# Side-chain swaps in a minibinder against a glutathione S-transferase domain

The target is the N-terminal domain of a glutathione S-transferase from Pseudomonadota.

Target sequence: MIKAVLLKIFREGVGGLMAFVSFLTSPRKIKRTPETQLLADKKVESMSLYQYFACPFCIKTRRAVHRLNIPMEYRDAQHRDSEHRNTLEQEGGQIKVPCLRIDHGDETTWLYESNDIIAYLNQQFDPSLEAALQQS

Starting binder sequence: SALARLAQMKAETRTTHRMIMAELARMVARTKREIARLRREGGDEARRRSLEEDVRVLRDLMGIATNVKILLVILIDERMDDVRAELRRRAAA

A model of the two together, with the target as the first chain:
Amino acid sequence: MIKAVLLKIFREGVGGLMAFVSFLTSPRKIKRTPETQLLADKKVESMSLYQYFACPFCIKTRRAVHRLNIPMEYRDAQHRDSEHRNTLEQEGGQIKVPCLRIDHGDETTWLYESNDIIAYLNQQFDPSLEAALQQS
Amino acid sequence: SALARLAQMKAETRTTHRMIMAELARMVARTKREIARLRREGGDEARRRSLEEDVRVLRDLMGIATNVKILLVILIDERMDDVRAELRRRAAA
Repeated sequence: MIKAVLLKIFREGVGGLMAFVSFLTSPRKIKRTPETQLLADKKVESMSLYQYFACPFCIKTRRAVHRLNIPMEYRDAQHRDSEHRNTLEQEGGQIKVPCLRIDHGDETTWLYESNDIIAYLNQQFDPSLEAALQQS
Repeated sequence: SALARLAQMKAETRTTHRMIMAELARMVARTKREIARLRREGGDEARRRSLEEDVRVLRDLMGIATNVKILLVILIDERMDDVRAELRRRAAA
């Protein structure tokens, strides 16, 4: 009992510290014209990120989303009673985070693995990636 | 160079993590041996349960140490990317 409570406090404290350090060191957001920002905002409406608050790979993915300056919907899948955890298991196929859900009308894509998610989001939302490739 | 210093910091982070994990693994192994001894002798159930909780705590600490290492590597990698981007900008000017 006492050991379990102390461990929980320590684990939550370390998780909170990691999130705080991530917030203080947030990457710079890209800037868009109002017109292109509106397009980005509409495009991200079909997406949601299933994640845990203190998971380092989820933090990595949220940092990439922050840099891309898009209003991603975050869905907490950490708690066993969470509706999002149940959806992730049943429709995504496994309880693994981070996972990007992409709705295509009547089809849904579930993209796992933080690096794959970040590569996909960069391809969809980072115009400087295309500019850099064209300048090579 | 800045990139060389960041790469060294990343290597040191990974080395420190390996050292911490090795020590925690040794503590787990010692504790499990004592649990096995108490099971053979019987009795002292409270001591055995306490040691089993200690193993769970040690394994949780291993997970925490790994999460901290992963975040540090992420942050160092981002700084290296920033330095690379700045060098590219200076070369293009």

Every structure here, and every gain, loss or lack of change, is computed rather than measured.

## L75H

Would we regret ordering L75H, as far as binding goes? Probably, since predicted binding gets far worse. The binder's Leu75, on its second helix, rests against the target's Arg63, and with histidine there the binder cannot be placed reliably. A polar ring may be a poor substitute for leucine beside the hydrocarbon part of arginine. The starting design remains the reference, the best so far, on which the next swap is made.

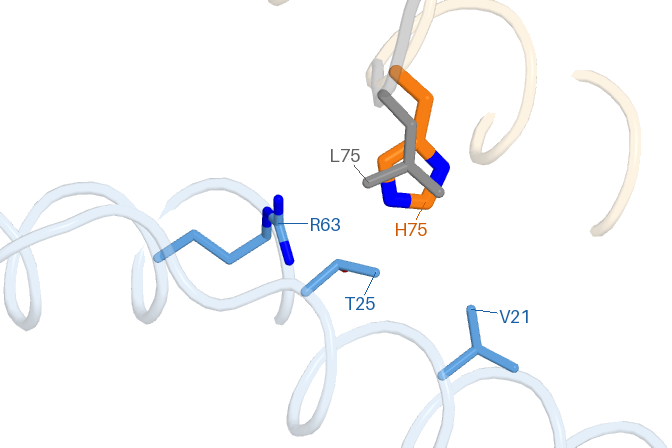
L75H beside target Val21, Thr25 and Arg63, with the old side chain gray, the new one orange and the target's residues blue. Only one of the repeated predictions is pictured each time, with dashes for its possible hydrogen bonds; the text counts only contacts that most of the models share.

## I74V

Does I74V hurt or help binding? It hurts, according to the prediction. In the reference, the binder's Ile74 lies against target Pro56 and Lys60, while the valine design has no dependable bound arrangement. Valine keeps the branching but is a carbon shorter, which suggests that reach matters here. Ile74 stays.

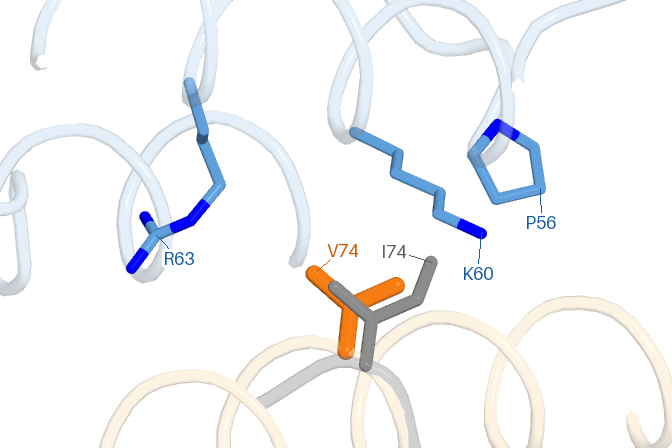
I74V with target Pro56, Lys60 and Arg63.

## E53V

Would you expect E53V to improve, impair or maintain binding? It likely maintains it, with a prediction about level with the reference. The binder's Glu53 leans on target Lys3, which valine only grazes. Neither that contact nor the negative charge seems decisive in this design, and the swap is not carried forward.

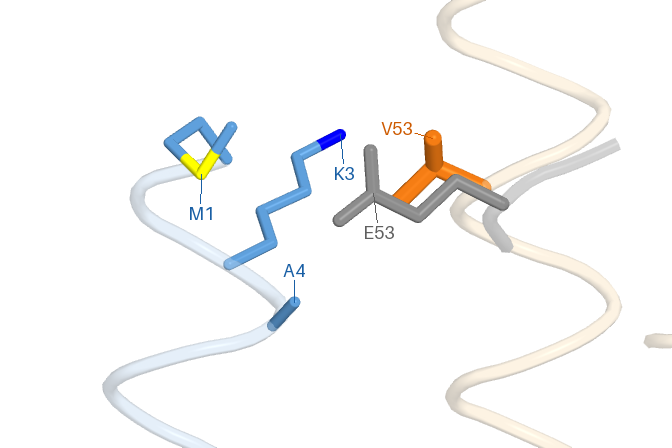
E53V near target Met1, Lys3 and Ala4.

## I74F

What is the consequence of I74F for binding? Predicted binding is reduced. Binder Ile74 fits against target Pro56 and Lys60, but phenylalanine leaves the complex uncertain. Since the smaller valine also falls short, the position appears to need a particular shape as well as a hydrophobic side chain. The reference is unchanged.

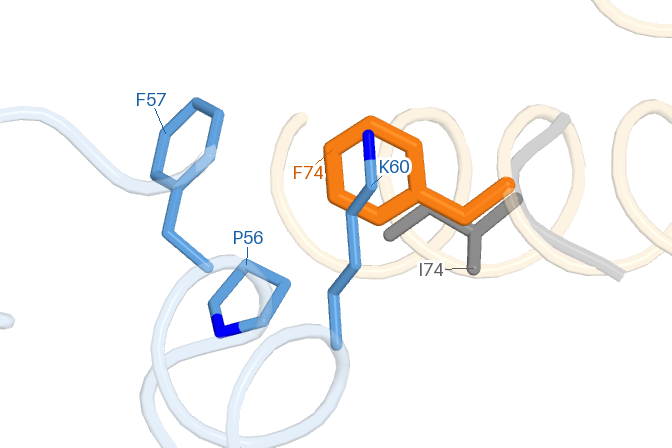
I74F with target Pro56, Phe57 and Lys60.

## L75W

Would L75W be a gain or a loss for binding? A large predicted loss. Binder Leu75 touches target Arg63, and the tryptophan design gives no trustworthy placement from which to read new contacts. Histidine and tryptophan differ in size and polarity, so their rigid, flat rings may be the shared difficulty. Leucine is kept.

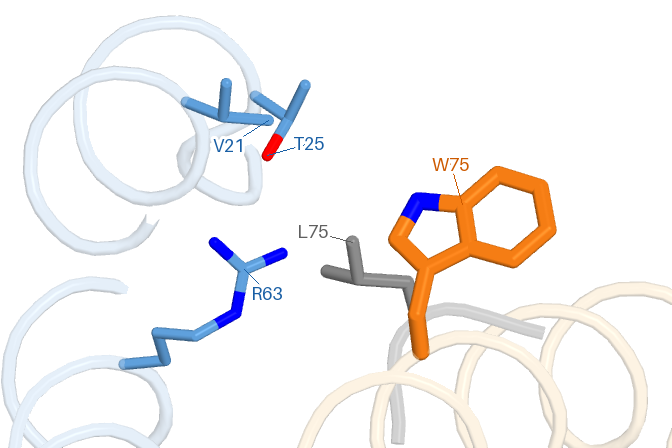
L75W beside target Val21, Thr25 and Arg63.

## I70D

Is I70D a swap we would regret ordering? No, it improves predicted binding. The binder's Asp70 sits against target Pro56 and Phe57, just as isoleucine does, and binder Ile74 now reaches Phe57 too.

A charged residue replacing a hydrophobic one at an interface often carries a cost. Here the shorter side chain may let the neighbouring helical turn settle closer, and the carboxylate may suit the start of a target helix, where the backbone carries partial positive charge. Both ideas are inferences. The I70D design becomes the reference.

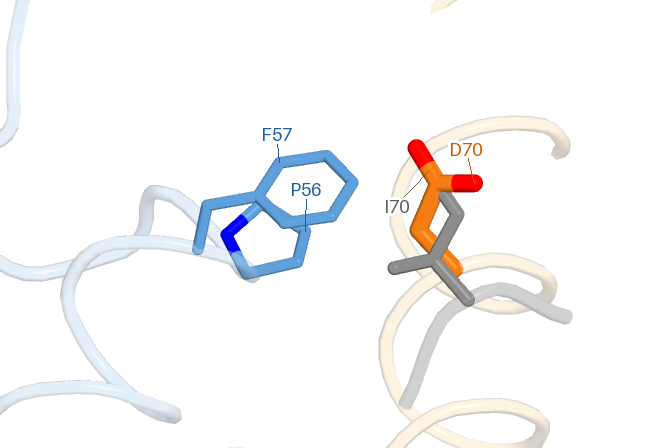
I70D with target Pro56 and Phe57.

## D82A

Does D82A help the binder or hurt it? Neither, as computed binding stays about the same. Binder position 82 lies farther along the second helix and makes no lasting contact with the target as either aspartate or alanine. That probably explains why removing the charge matters so little. The reference keeps Asp82.

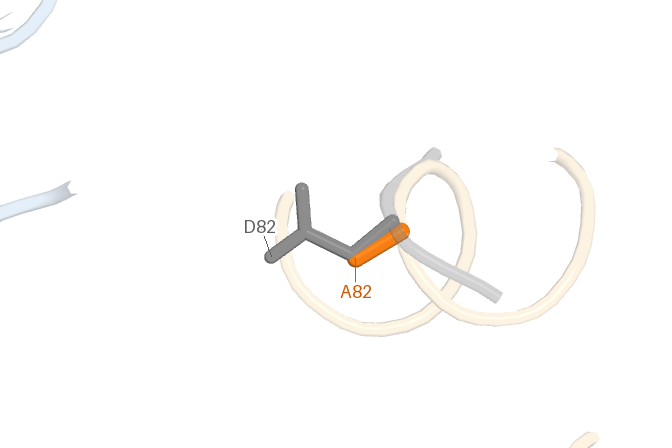
D82A, with no target residue close enough to be drawn.

## I64Y

Is I64Y likely to improve, impair or maintain binding? It is predicted to impair it. Binder Ile64 nestles among target Phe10, Arg11 and Val14. Tyrosine keeps Phe10 and Arg11 but trades Val14 for target Leu7, while binder Leu61 loses its own contact with Leu7. The long ring seems to disturb a neighbour's packing without filling the space that isoleucine occupies. Ile74 stays.

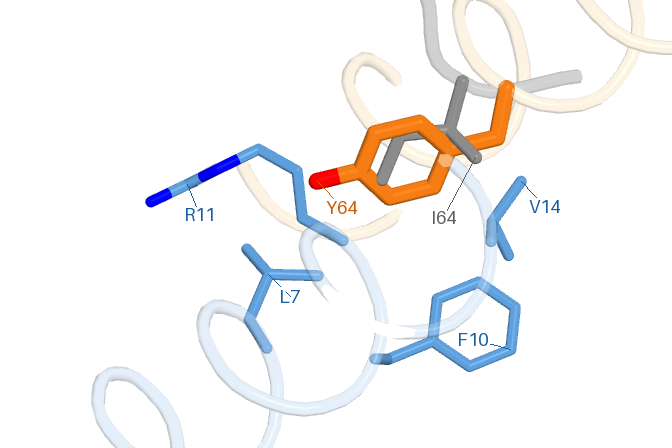
I64Y among target Leu7, Phe10, Arg11 and Val14.

## D60G

How would you sum up the effect of D60G on binding? Predicted binding is enhanced. In the reference, binder Asp60 lies against target Leu7, whereas glycine only skims Leu7 and Arg11. The new contacts appear elsewhere: binder Glu53 hydrogen-bonds to the backbone of target Met1, and binder Val57 meets target Lys3.

Glycine usually costs a helix some stability, but removing a charged side chain from beside a leucine may let the binder and target helices sit together more comfortably. The reference now carries D60G along with I70D.

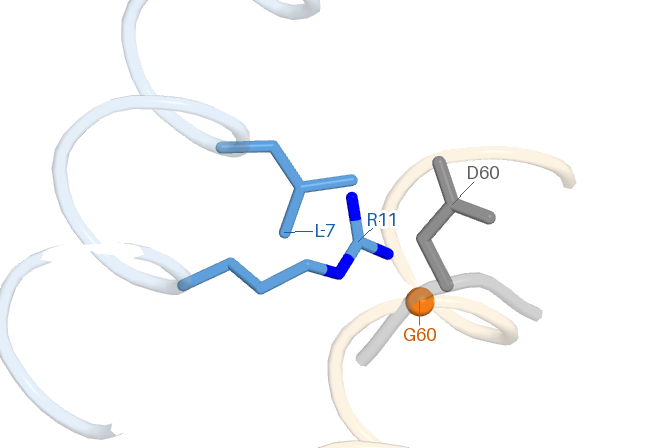
D60G opposite target Leu7 and Arg11.

## D70F

Is D70F a gain or a loss for binding? The prediction is a heavy loss. Phenylalanine at binder position 70 touches target Pro56 and Phe57, as aspartate does, but binder Asn67 loses contact with target Met18. An aromatic ring looks like a natural partner for proline and phenylalanine, yet aspartate outranks both hydrophobic residues tried here. Small size, polarity or both may be what counts. Asp70 is retained.

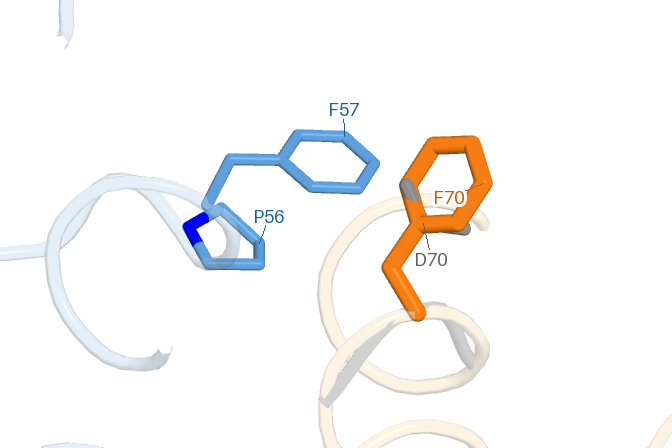
D70F with target Pro56 and Phe57.

## V57D

Would ordering V57D be a cause for regret? Probably, because modelled binding falls sharply. Binder Val57 rests on target Lys3. Aspartate might be expected to pair with that lysine, but it lies against target Leu7 instead, and the hydrogen bond from binder Glu53 to target Met1 disappears. A charge placed against a hydrophobic side chain plausibly unsettles this end of the interface. Val57 stays.

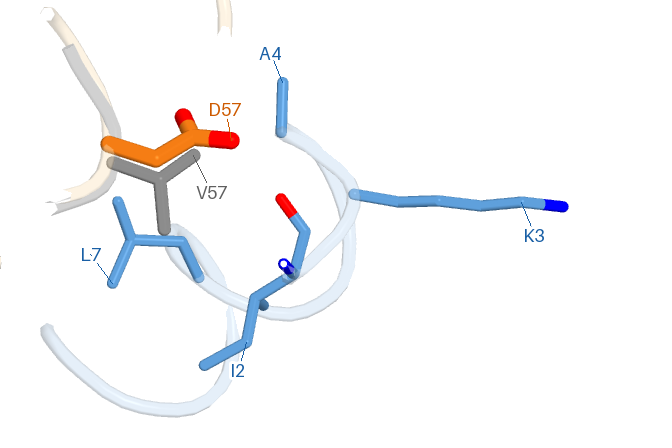
V57D near target Ile2, Lys3, Ala4 and Leu7.

## I64D

Will I64D hurt or help? It hurts predicted binding badly. Binder Ile64 gives up its packing against target Phe10, Arg11 and Val14 in exchange for an aspartate salt bridge to Arg11. Binder Leu61 and Val68 pick up target Arg11 and Met18 respectively, but binder Glu53 loses its hydrogen bond to target Met1, and binder Val57 leaves target Lys3.

The new contacts apparently cannot repay what is lost. Taken with the tyrosine result, this points to a compact hydrophobic residue at position 64, and the reference keeps its isoleucine.

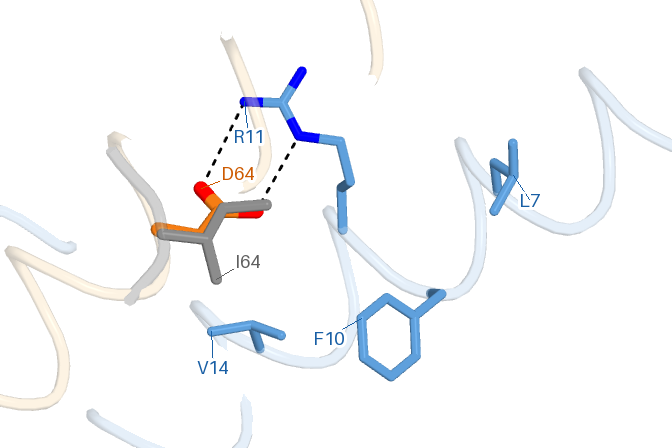
I64D among target Leu7, Phe10, Arg11 and Val14.

## I74F alongside I70D and D60G

With the current reference, does I74F improve, impair or maintain binding? It is expected to impair it severely. Binder Ile74 now contacts target Phe57 as well as Pro56 and Lys60, and phenylalanine again yields no convincing model of the complex. The swaps accepted in the meantime do not appear to make room for a ring, so Ile74 remains.

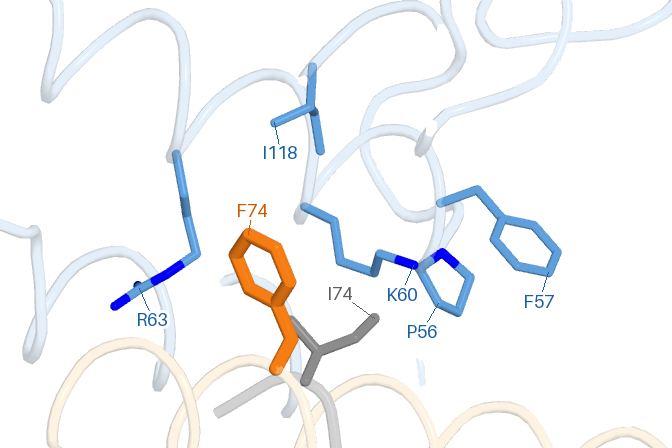
I74F with target Pro56, Phe57, Lys60, Arg63 and Ile118.

## D44G

What does D44G mean for binding? Predicted binding is essentially unaltered. Binder position 44 is in a loop, and neither aspartate nor glycine holds a consistent contact with the target. Loops often accommodate glycine, and this swap seems to leave the interface alone. It is not carried forward.

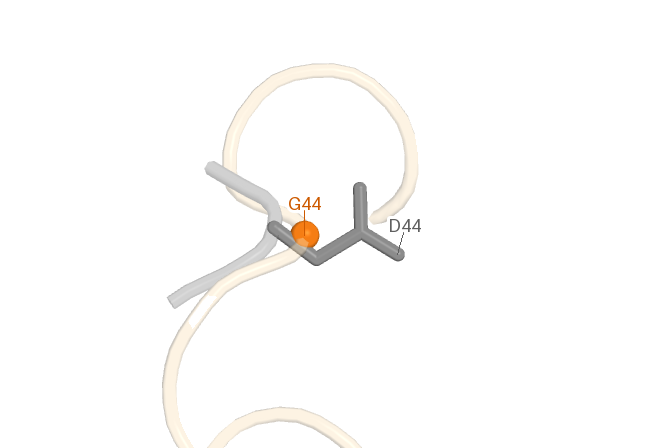
D44G, with no target residue near enough to show.

## G60W

Would you call G60W a gain or a loss? A major loss, by the prediction. Binder Gly60 only brushes target Leu7 and Arg11, and with tryptophan the binder's position on the target becomes unclear. Sparse contact need not mean that there is a cavity to fill, since the helices may simply pass too close for a large side chain. Gly60 stays.

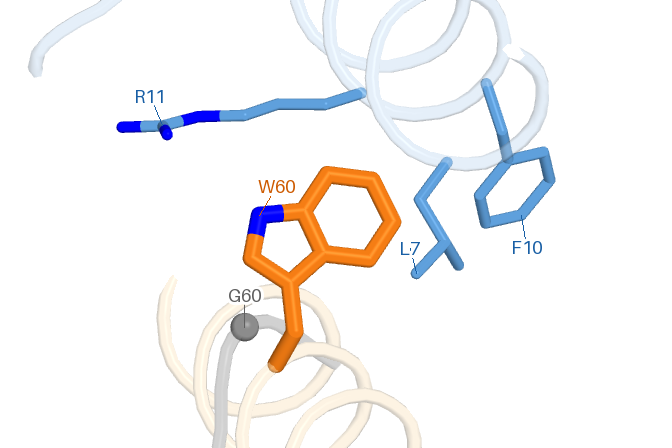
G60W opposite target Leu7, Phe10 and Arg11.

## E78M

Would we be sorry to have ordered E78M? Probably, as computed binding is much worse. Binder Glu78 both lies against target Arg63 and forms a salt bridge with it, whereas the methionine design cannot be positioned with any certainty. Methionine offers similar reach without the charge, so the charge pairing is the likely thing missed. The reference retains Glu78.

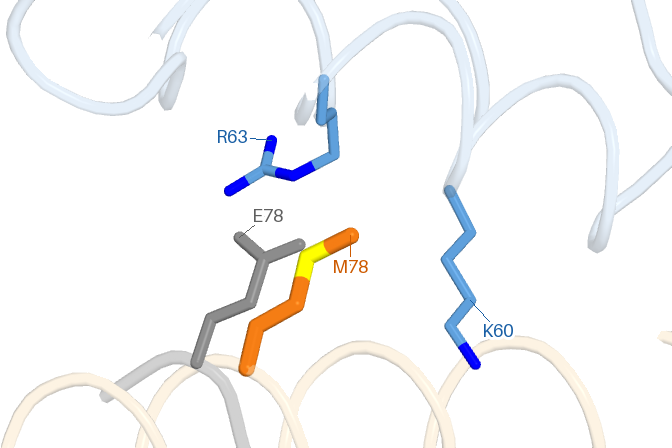
E78M beside target Lys60 and Arg63.

## R56F

Does R56F hurt binding or help it? It helps, in the prediction. Binder Arg56 makes only glancing contact with target Leu7, while phenylalanine settles against both Ala4 and Leu7. The ring probably covers this nonpolar patch better than a flexible, charged arginine can. R56F joins I70D and D60G in the reference.

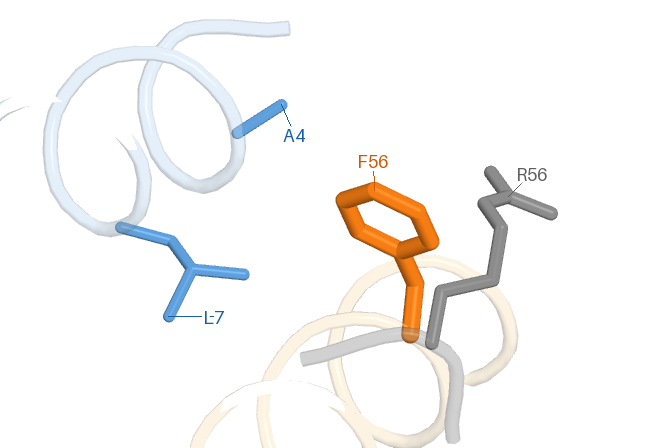
R56F with target Ala4 and Leu7.

## G60Y

Does G60Y bring a gain or a loss in binding? A steep predicted loss. Tyrosine at binder position 60 presses against target Leu7 and Arg11, which glycine hardly reaches. However, binder Val57 loses target Lys3, and binder Leu61 loses target Leu7. The ring may wedge the helices apart, which would fit glycine also outranking aspartate and tryptophan. Gly60 is kept.

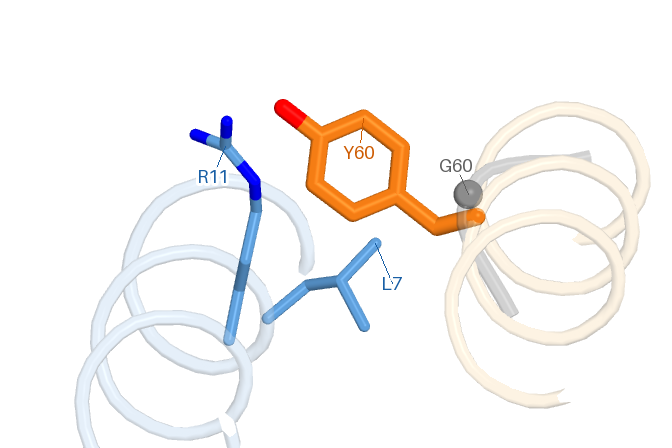
G60Y opposite target Leu7 and Arg11.

## R56F, D60G and I70D together

The best design overall carries R56F, D60G and I70D, and its predicted binding is far better than that of the start. Its interface is modelled with confidence and runs along the binder's second helix.

Final binder sequence: SALARLAQMKAETRTTHRMIMAELARMVARTKREIARLRREGGDEARRRSLEEDVFVLRGLMGIATNVKDLLVILIDERMDDVRAELRRRAAA

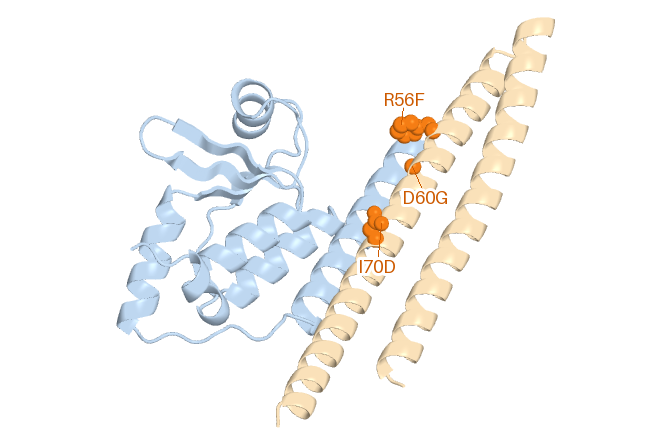
The whole final complex, with the target pale blue, the binder pale orange and the R56F, D60G and I70D positions as orange spheres.

## What does this target want from a binder?

Along the target's first helix, the predictions favor hydrophobic side chains of suitable size. The binder's aromatic Phe56 covers target Ala4 and Leu7, its Val57 meets target Lys3, and its compact Ile64 fits among target Phe10, Arg11 and Val14. Between them, position 60 does best as glycine. Binder Leu61 and Leu71 extend this nonpolar face, Asn67 spans target Met18 and Pro56, and binder Ser50 and Asp54 make polar contacts with target Lys3, although no swap tests these residues.

On the target's stretch from Pro56 to Arg63, the predictions favor a small, polar aspartate at binder position 70, isoleucine at 74, leucine at 75, and a glutamate at 78 to pair with target Arg63. Binder positions 44, 53 and 82 tolerate the swaps tried, with no clear benefit.

The predictions argue against rings at binder positions 60, 64, 70, 74 and 75, against aspartate at 57 or 64, and against shortening Ile74 or removing the charge of Glu78. They favor added contact where the neighbouring contacts survive, as with Phe56, over a new salt bridge or bulky ring that comes at their expense.